The target was the bacterial Clp protease adapter protein ClpS: MHNEKGKNGDEYRHDAFIMPKMRSKLQKPKLYRVLLLDDDYTPMDFVIFVLKSFFKKNFEEAMHIMLSVHQNGVGECGIYNYEVAEMKIIQVRECARQNEHPLQCVMEWK

The starting binder was a nanobody of 122 residues: QVQLQESGGGLVQPGGSLRLSCAASGFLSSNAIESWVRQAPGEGREWVSAIDLRSGIIYYADSVKGRFTIARDNVKNTLYLLMDSLKSDDTAVYYCARIELNPSGRPLRIIWGQGTQVTVSS

The predicted pose of the binder on its target:
């Protein structure tokens, strides 16, 4: 956890005797953005195919994301829990590998 | 180098028709996608229609399917959007856009026109 408030119950300011600020905290479920990264070789049609096949995008949505990959270096494909995000990344990587494209798919904490 | 100029916008009544034109100048290859994109006041851009010049495949947004027709004159390098049965929701600035591709099919650049206003009875 990077959030100081997500830290367990360690104390505690300075208050002489109180303590363990192992506070009971409600943690939000972690969500992950799944991203495609730009490269110099992957064709537009393949990026659109991936977005339609694995992320349920229609042509308009896929075109928008593909252009974001080209213009900004990254394009957001969706937001998922860890296990779904990991599965999507594996699917894209295997598809890219089978088609001999260097397309990279990664995730980051929301 | 490549420049796009839209024309044909204007004021029409609901149920009316317009034809938009997008004239392209400069040296053009067929390794591109040409499209119409619209933007209503206060909203994001919406893809309306596209034609993949490599394959001839045509796309329409669901909101315009059956009412709008995209066409291209390859001799004049002019892209058209024939708009029928216009509604107030079609009020927007309409842009043509050309996505030029490298030989492997990767996008190199997008060229935008200046836009033409379409206003449906308001």
């Amino acid at each position: 956890m990077h959030n100081e408030k997500g830290k367990n119950g360690d104390e505690y300011r300075h208050d002489a005797f109180i303590m363990p600020k192992m506070r009971s905290k409600l943690q939000k479920p972690k969500l992950y953005r799944v991203l495609l990264l730009d490269d110099d070789y992957t064709p537009m049609d393949f990026v659109i195919f991936v977005l339609k096949s694995f992320f349920k995008k229609n042509f308009e949505e896929a075109m928008h994301i593909m252009l974001s990959v080209h213009q900004n270096g990254v394009g957001e494909c969706g937001i998922y829990n860890y296990e779904v995000a990991e599965m999507k990344i594996i699917q894209v990587r295997e598809c890219a590998r089978q088609n001999e494209h260097p397309l990279q798919c990664v995730m980051e904490w929301k | 180098q490549v420049q796009l100029q839209e024309s044909g916008g204007g004021l029409v009544q609901p149920g009316g028709s317009l034809r938009l034109s997008c004239a392209a100048s400069g040296f053009l290859s067929s390794n591109a996608i040409e499209s119409w994109v619209r933007q209503a006041p206060g909203e994001g851009r919406e893809w309306v229609s596209a034609i993949d010049l490599r394959s001839g495949i045509i796309y329409y947004a669901d909101s315009v399917k059956g009412r709008f027709t995209i066409a291209r004159d390859n001799v004049k390098n002019t892209l058209y959007l024939l708009m029928d049965s216009l509604k107030s929701d079609d009020t927007a600035v309409y842009y043509c856009a050309r996505i030029e591709l490298n030989p492997s099919g990767r996008p190199l650049r997008i060229i935008w026109g200046q836009g033409t206003q379409v206003t449906v009875s308001s």

The site on ClpS combined an acidic loop, running from Asp38 to Pro43, with a helical surface bearing the nonpolar Met44, Phe59, Met63, Met66 and Leu67, along with Asp45 and His70. Residues are numbered sequentially along each chain, not by an antibody scheme. All structures, and the effect of every change, were computed rather than measured. Each trial was compared with the reference, the best design up to that point.

In trial 1, the CDR2 variant p.Arg54Asn was predicted to be a weaker binder than the starting reference. Binder Arg54 had formed a salt bridge with target Asp45, which a short, neutral asparagine cannot do. That loss was a plausible cause, although the variant could not be placed reliably on the target.

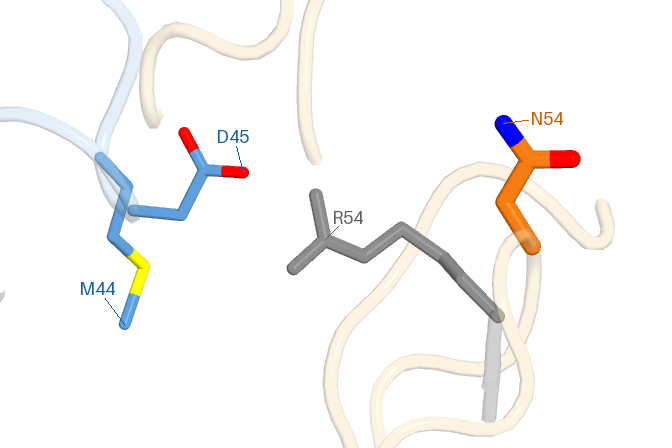
The p.Arg54Asn change, with the old side chain in gray, the new in orange, and target Met44 and Asp45 in blue. Here and below, any dashes link polar atoms that lie close in one sampled model; the text goes by what most predictions agree on, which may be fewer bonds.

With p.Tyr59Leu and p.Arg106Gly in place in trial 2, the modelled binder fell far short of the reference. Tyr59 had rested against target Phe59, while Arg106 in CDR3 had paired with target Asp38, hydrogen-bonded to the Asp39 backbone and touched Asp40. Glycine has no side chain for such work, but the new pose was uncertain and the two effects could not be separated.

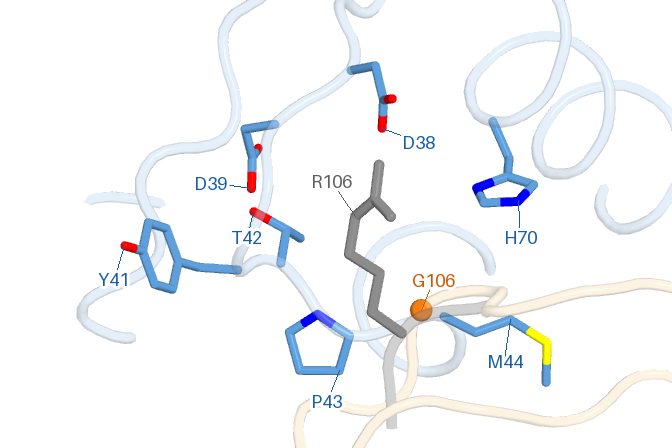
The p.Arg106Gly change, laid onto the earlier pose, near target Asp38, Asp39 and Tyr41.

Trial 3, p.Ser104Asp, seemed to hurt predicted binding severely and gave no dependable pose. Binder Ser104 had only grazed target Tyr41 and Pro43, so lost contacts explained little. More probably, the added negative charge was repelled by the aspartates of the target loop.

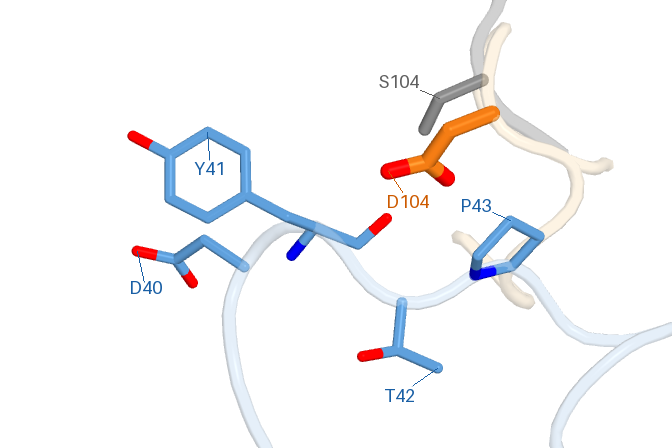
The p.Ser104Asp change beside target Asp40, Tyr41, Thr42 and Pro43.

For p.Tyr59Val in trial 4, the prediction was weakened binding relative to the reference. The variant's placement was uncertain, but a small, branched valine probably could not replace the broad ring that tyrosine had laid against target Phe59.

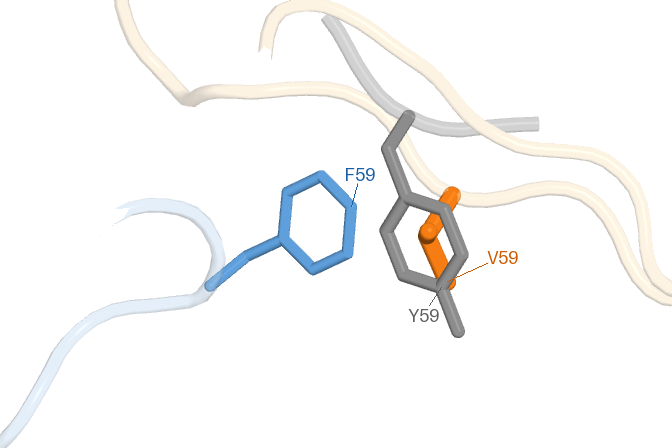
The p.Tyr59Val change next to target Phe59.

The computed consequence of p.Pro107Ile in trial 5 was greatly strengthened binding, and this variant became the reference. Isoleucine touched the same target residues as proline, namely Met44, Met66 and His70, while a backbone hydrogen bond to His70 disappeared. The contacts alone therefore did not explain the gain. The larger side chain may have filled this mostly nonpolar pocket more completely.

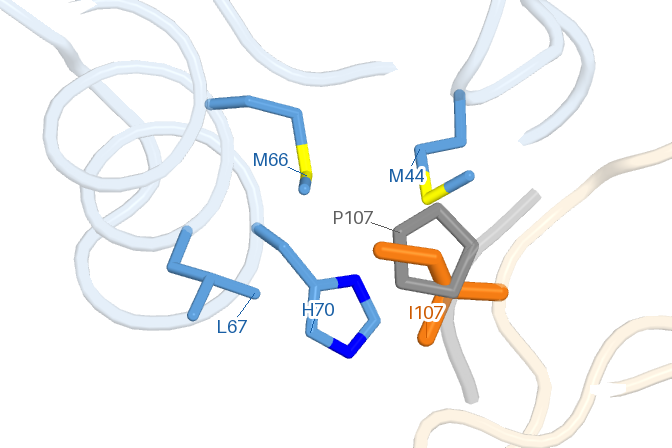
The p.Pro107Ile change among target Met44, Met66, Leu67 and His70.

After p.Arg106Lys in trial 6, the binder was expected to show about the same affinity as the reference. Lysine kept the salt bridge to target Asp38, the bond to the Asp39 backbone and the contact with Asp40, suggesting that either long, positive side chain could serve. Arg106 was retained.

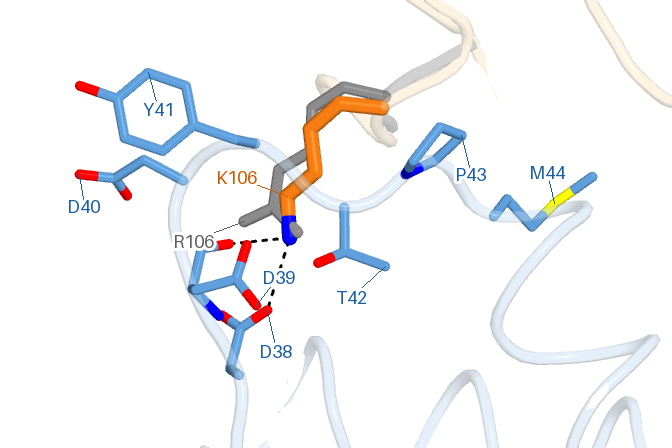
The p.Arg106Lys change beside target Asp38, Asp39 and Asp40.

Set against the reference, the p.Ile33Pro variant of trial 7 was a far weaker binder in the prediction. Ile33 in CDR1 had sat firmly against target Met44, whereas proline scarcely reached it. Proline also restricts the backbone, which may have compounded the loss of nonpolar contact.

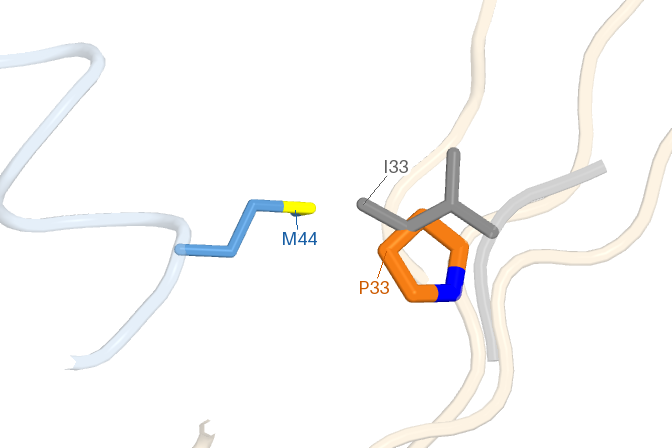
The p.Ile33Pro change next to target Met44.

Carrying p.Ile107Leu in trial 8, the binder was predicted to underperform the reference. Leucine still met target Met66 and His70 but lost Met44. Because the two side chains are isomers that branch at different carbons, the result suggested that shape mattered here as well as hydrophobicity.

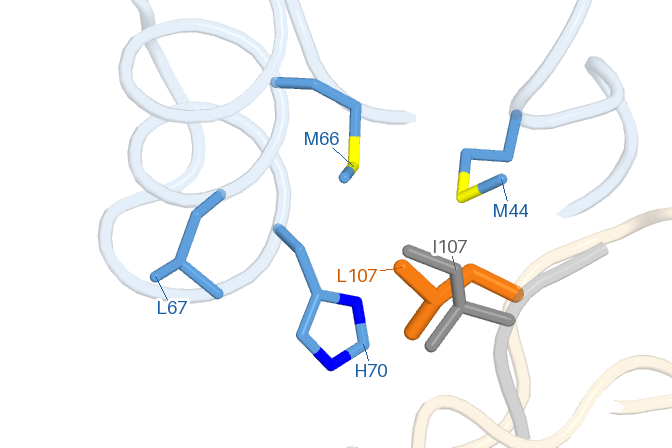
The p.Ile107Leu change among target Met44, Met66, Leu67 and His70.

In trial 9, p.Arg54Lys appeared to harm computed binding. Arginine's salt bridge to target Asp45 vanished, and lysine found no stable partner. Binder Asp52 also ceased to lie close to the like-charged Asp45, but any relief was evidently insufficient. Charge alone seemed inadequate at position 54, where arginine's reach and broad tip may have counted.

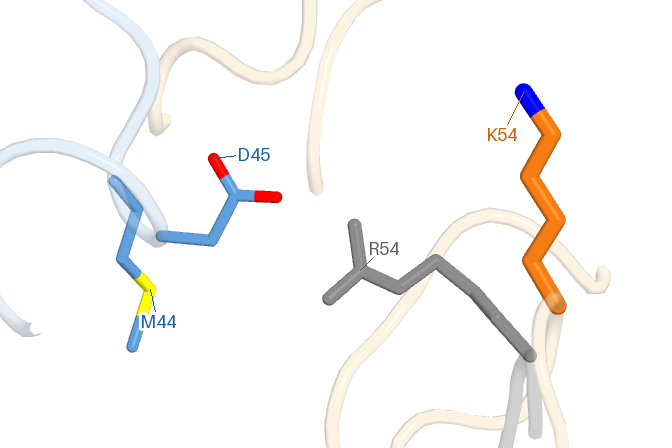
The p.Arg54Lys change near target Met44 and Asp45.

For p.Gly105Met with p.Arg106Asn in trial 10, the prediction was sharply weakened binding, with no reliable pose. The backbone of binder Gly105 had hydrogen-bonded to that of target Met44, and Arg106 had held the acidic loop. Added bulk at the first position, lost charge at the second, or both could have been responsible.

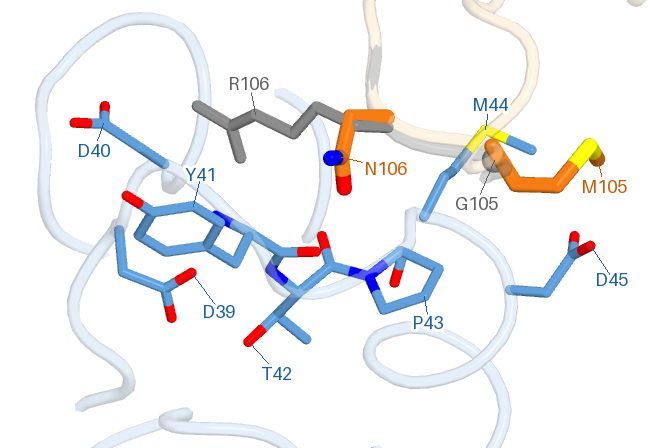
The p.Gly105Met and p.Arg106Asn changes, laid onto the earlier pose, along target Asp39 to Asp45.

Trial 11 made the single change p.Gly105Leu, and its modelled consequence was much weaker binding. Again no trustworthy pose emerged. Glycine permits close approaches and backbone angles that other residues resist, and the backbone bond to target Met44 probably depended on that freedom.

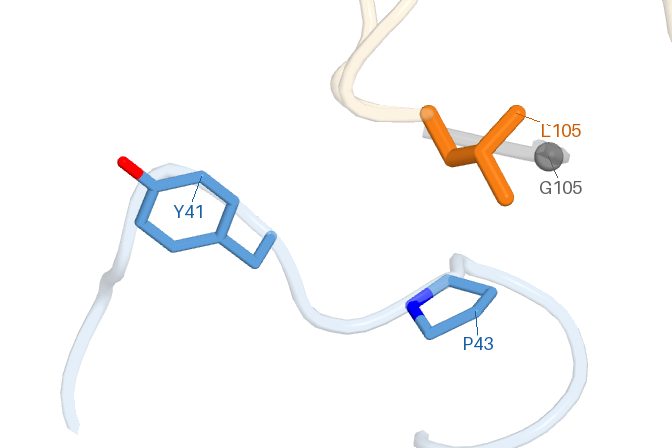
The p.Gly105Leu change near target Tyr41 and Pro43.

After p.Leu101Ile and p.Ile107Asn in trial 12, a large loss of affinity was expected. Both original residues had contacted target Met44, and Ile107 had also met Met66 and His70. Burying a polar amide between methionines would probably be costly, but the pose was unresolved and the change at position 101 may have contributed.

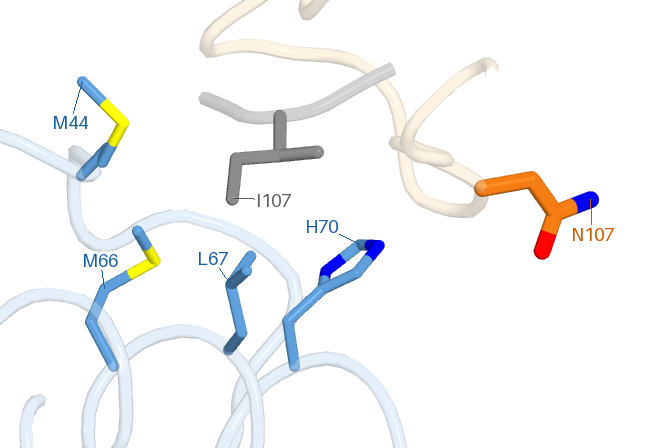
The p.Ile107Asn change, laid onto the earlier pose, among target Met44, Met66, Leu67 and His70.

In trial 13, the variant combining p.Asp52Asn and p.Ser104Tyr was predicted to be a stronger binder, and both changes were carried forward. Asn52 replaced a like-charge encounter with a hydrogen bond to target Asp45, and Tyr104 lay against target Tyr41, where serine had merely brushed Pro43. Either change could have supplied the gain.

The wider interface shifted too. Binder Tyr59 gained a hydrogen bond to target Asp45 and contact with Ile48, and binder Arg45 gained a backbone hydrogen bond with target His64. Meanwhile the Arg54 salt bridge was lost, as were the contacts of binder Trp47 and Ile110 with target Glu60 and Leu67, respectively.

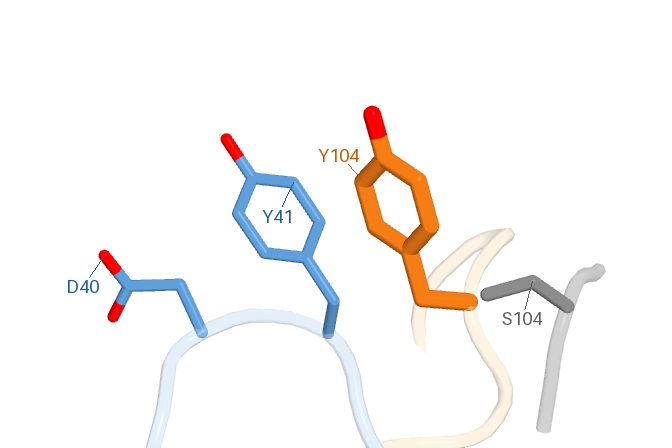
The p.Ser104Tyr change beside target Asp40 and Tyr41.

With p.Tyr59Val placed in this new reference in trial 14, the modelled binder underperformed it. Valine still touched target Phe59 but reached neither Asp45 nor Ile48. The hydrogen bonds from binder Arg45 and Asn52 also disappeared, as did the contact of Leu101 with target Met44, suggesting that tyrosine helped to seat other parts of the binder.

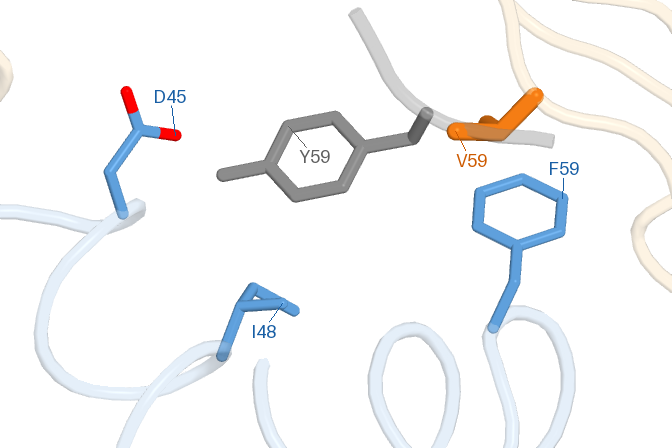
The p.Tyr59Val change near target Asp45, Ile48 and Phe59.

Trial 15 paired p.Asn52Ile with p.Tyr59Phe, which seemed to hurt predicted binding greatly. Neither new side chain could hydrogen-bond to target Asp45: Ile52 made no lasting contact, and the phenylalanine kept only target Phe59. Binder Leu101 and Tyr104 lost their contacts too, although Arg106 gained a bond to the backbone of target Thr42. Depriving Asp45 of both polar partners was a likely cause.

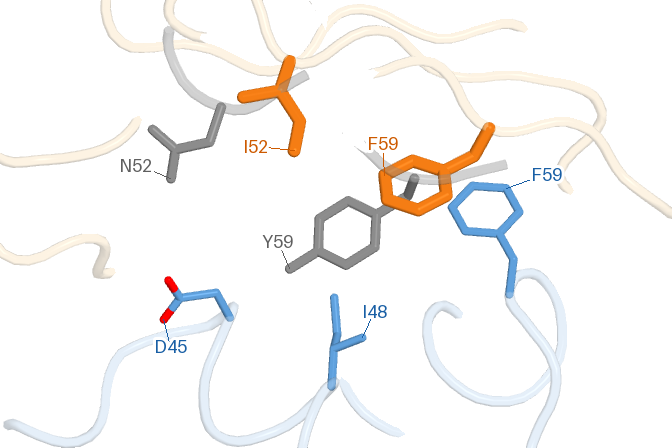
The p.Asn52Ile and p.Tyr59Phe changes near target Asp45, Ile48 and Phe59.

For p.Ile33Met in trial 16, the prediction was improved binding, and the variant became the reference. Methionine preserved the contact with target Met44 and extended to Met63, while binder Arg106 gained contact with target Thr42. A longer, flexible, nonpolar side chain apparently suited this methionine-rich surface.

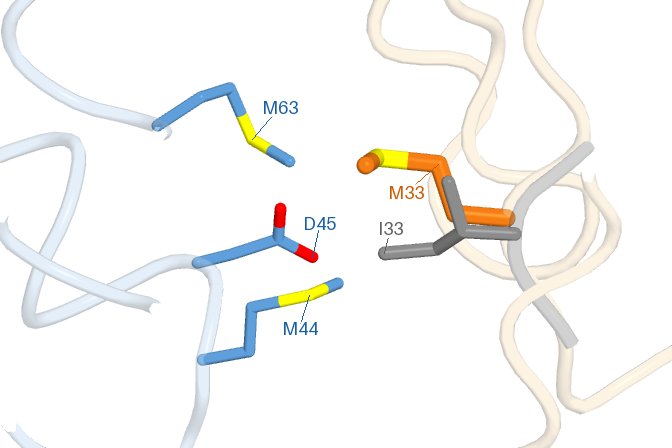
The p.Ile33Met change among target Met44, Asp45 and Met63.

The computed consequence of p.Asn52Lys in trial 17 was weakened binding. Lysine formed a salt bridge with target Asp45 in place of the hydrogen bond, and binder Ile110 gained contact with target Leu67 and His70. However, binder Tyr59 lost target Asp45 and Ile48, and binder Trp47 lost target Phe59. The new charge pair seemingly displaced more than it contributed.

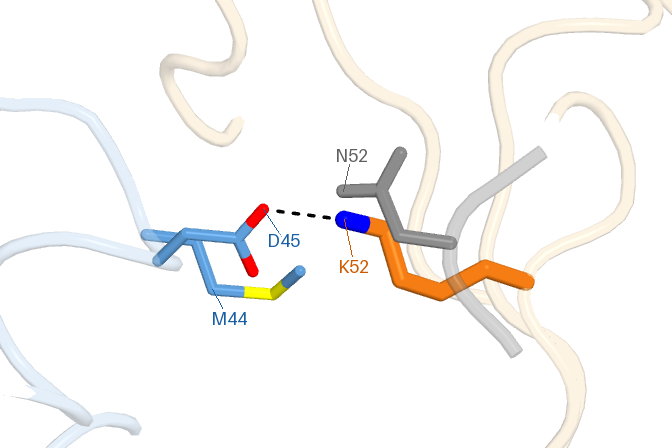
The p.Asn52Lys change near target Met44 and Asp45.

After p.Met33Trp in trial 18, the binder was expected to lose affinity relative to the reference. Tryptophan kept target Met44 and hydrogen-bonded to Asp45, but gave up Met63. Binder Asn52 and Tyr59 both lost their bonds to Asp45, and Tyr59 left target Ile48, although Arg106 gained a bond to the target Thr42 backbone. The bulky ring probably crowded the arrangement around Asp45.

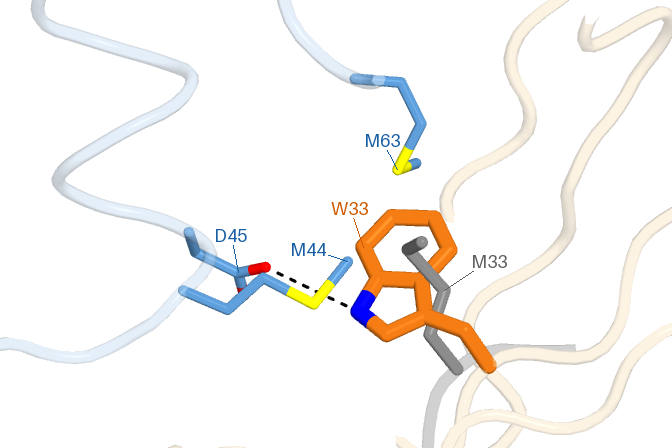
The p.Met33Trp change among target Met44, Asp45 and Met63.

The best design was that of trial 16, carrying p.Ile33Met, p.Asp52Asn, p.Ser104Tyr and p.Pro107Ile. It had a confidently modelled interface and was predicted to bind far better than the start.

Its sequence was: QVQLQESGGGLVQPGGSLRLSCAASGFLSSNAMESWVRQAPGEGREWVSAINLRSGIIYYADSVKGRFTIARDNVKNTLYLLMDSLKSDDTAVYYCARIELNPYGRILRIIWGQGTQVTVSS

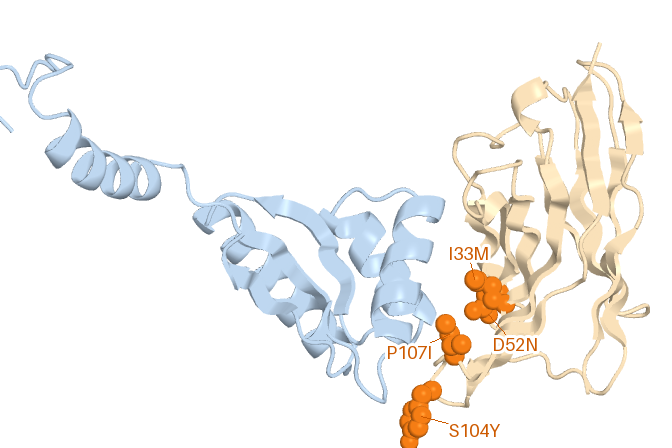
The final complex, with ClpS in pale blue, the binder in pale orange, and side chains differing from the start as orange spheres.

Overall, the predictions favored a binder that surrounded target Met44 with well-fitted nonpolar side chains: isoleucine at 107 and methionine at 33, alongside Ile99 and Leu101, with framework Trp47 covering the adjoining helical surface. They favored glycine at binder position 105 for the backbone bond to Met44, and arginine or lysine at 106 for the acidic loop. Tyrosine at binder position 59 supplied both a ring for target Phe59 and a hydroxyl for Asp45, while binder Asn52 and Tyr104 were favored as a pair.

The predictions disfavored negative charge at binder position 104, bulk at 105, leucine at 107, proline or tryptophan at 33, valine at 59, and asparagine or lysine in place of Arg54. They also went against changes that broke the hydrogen bonds from Asn52 and Tyr59 to target Asp45, even when the new side chain made an attractive contact of its own.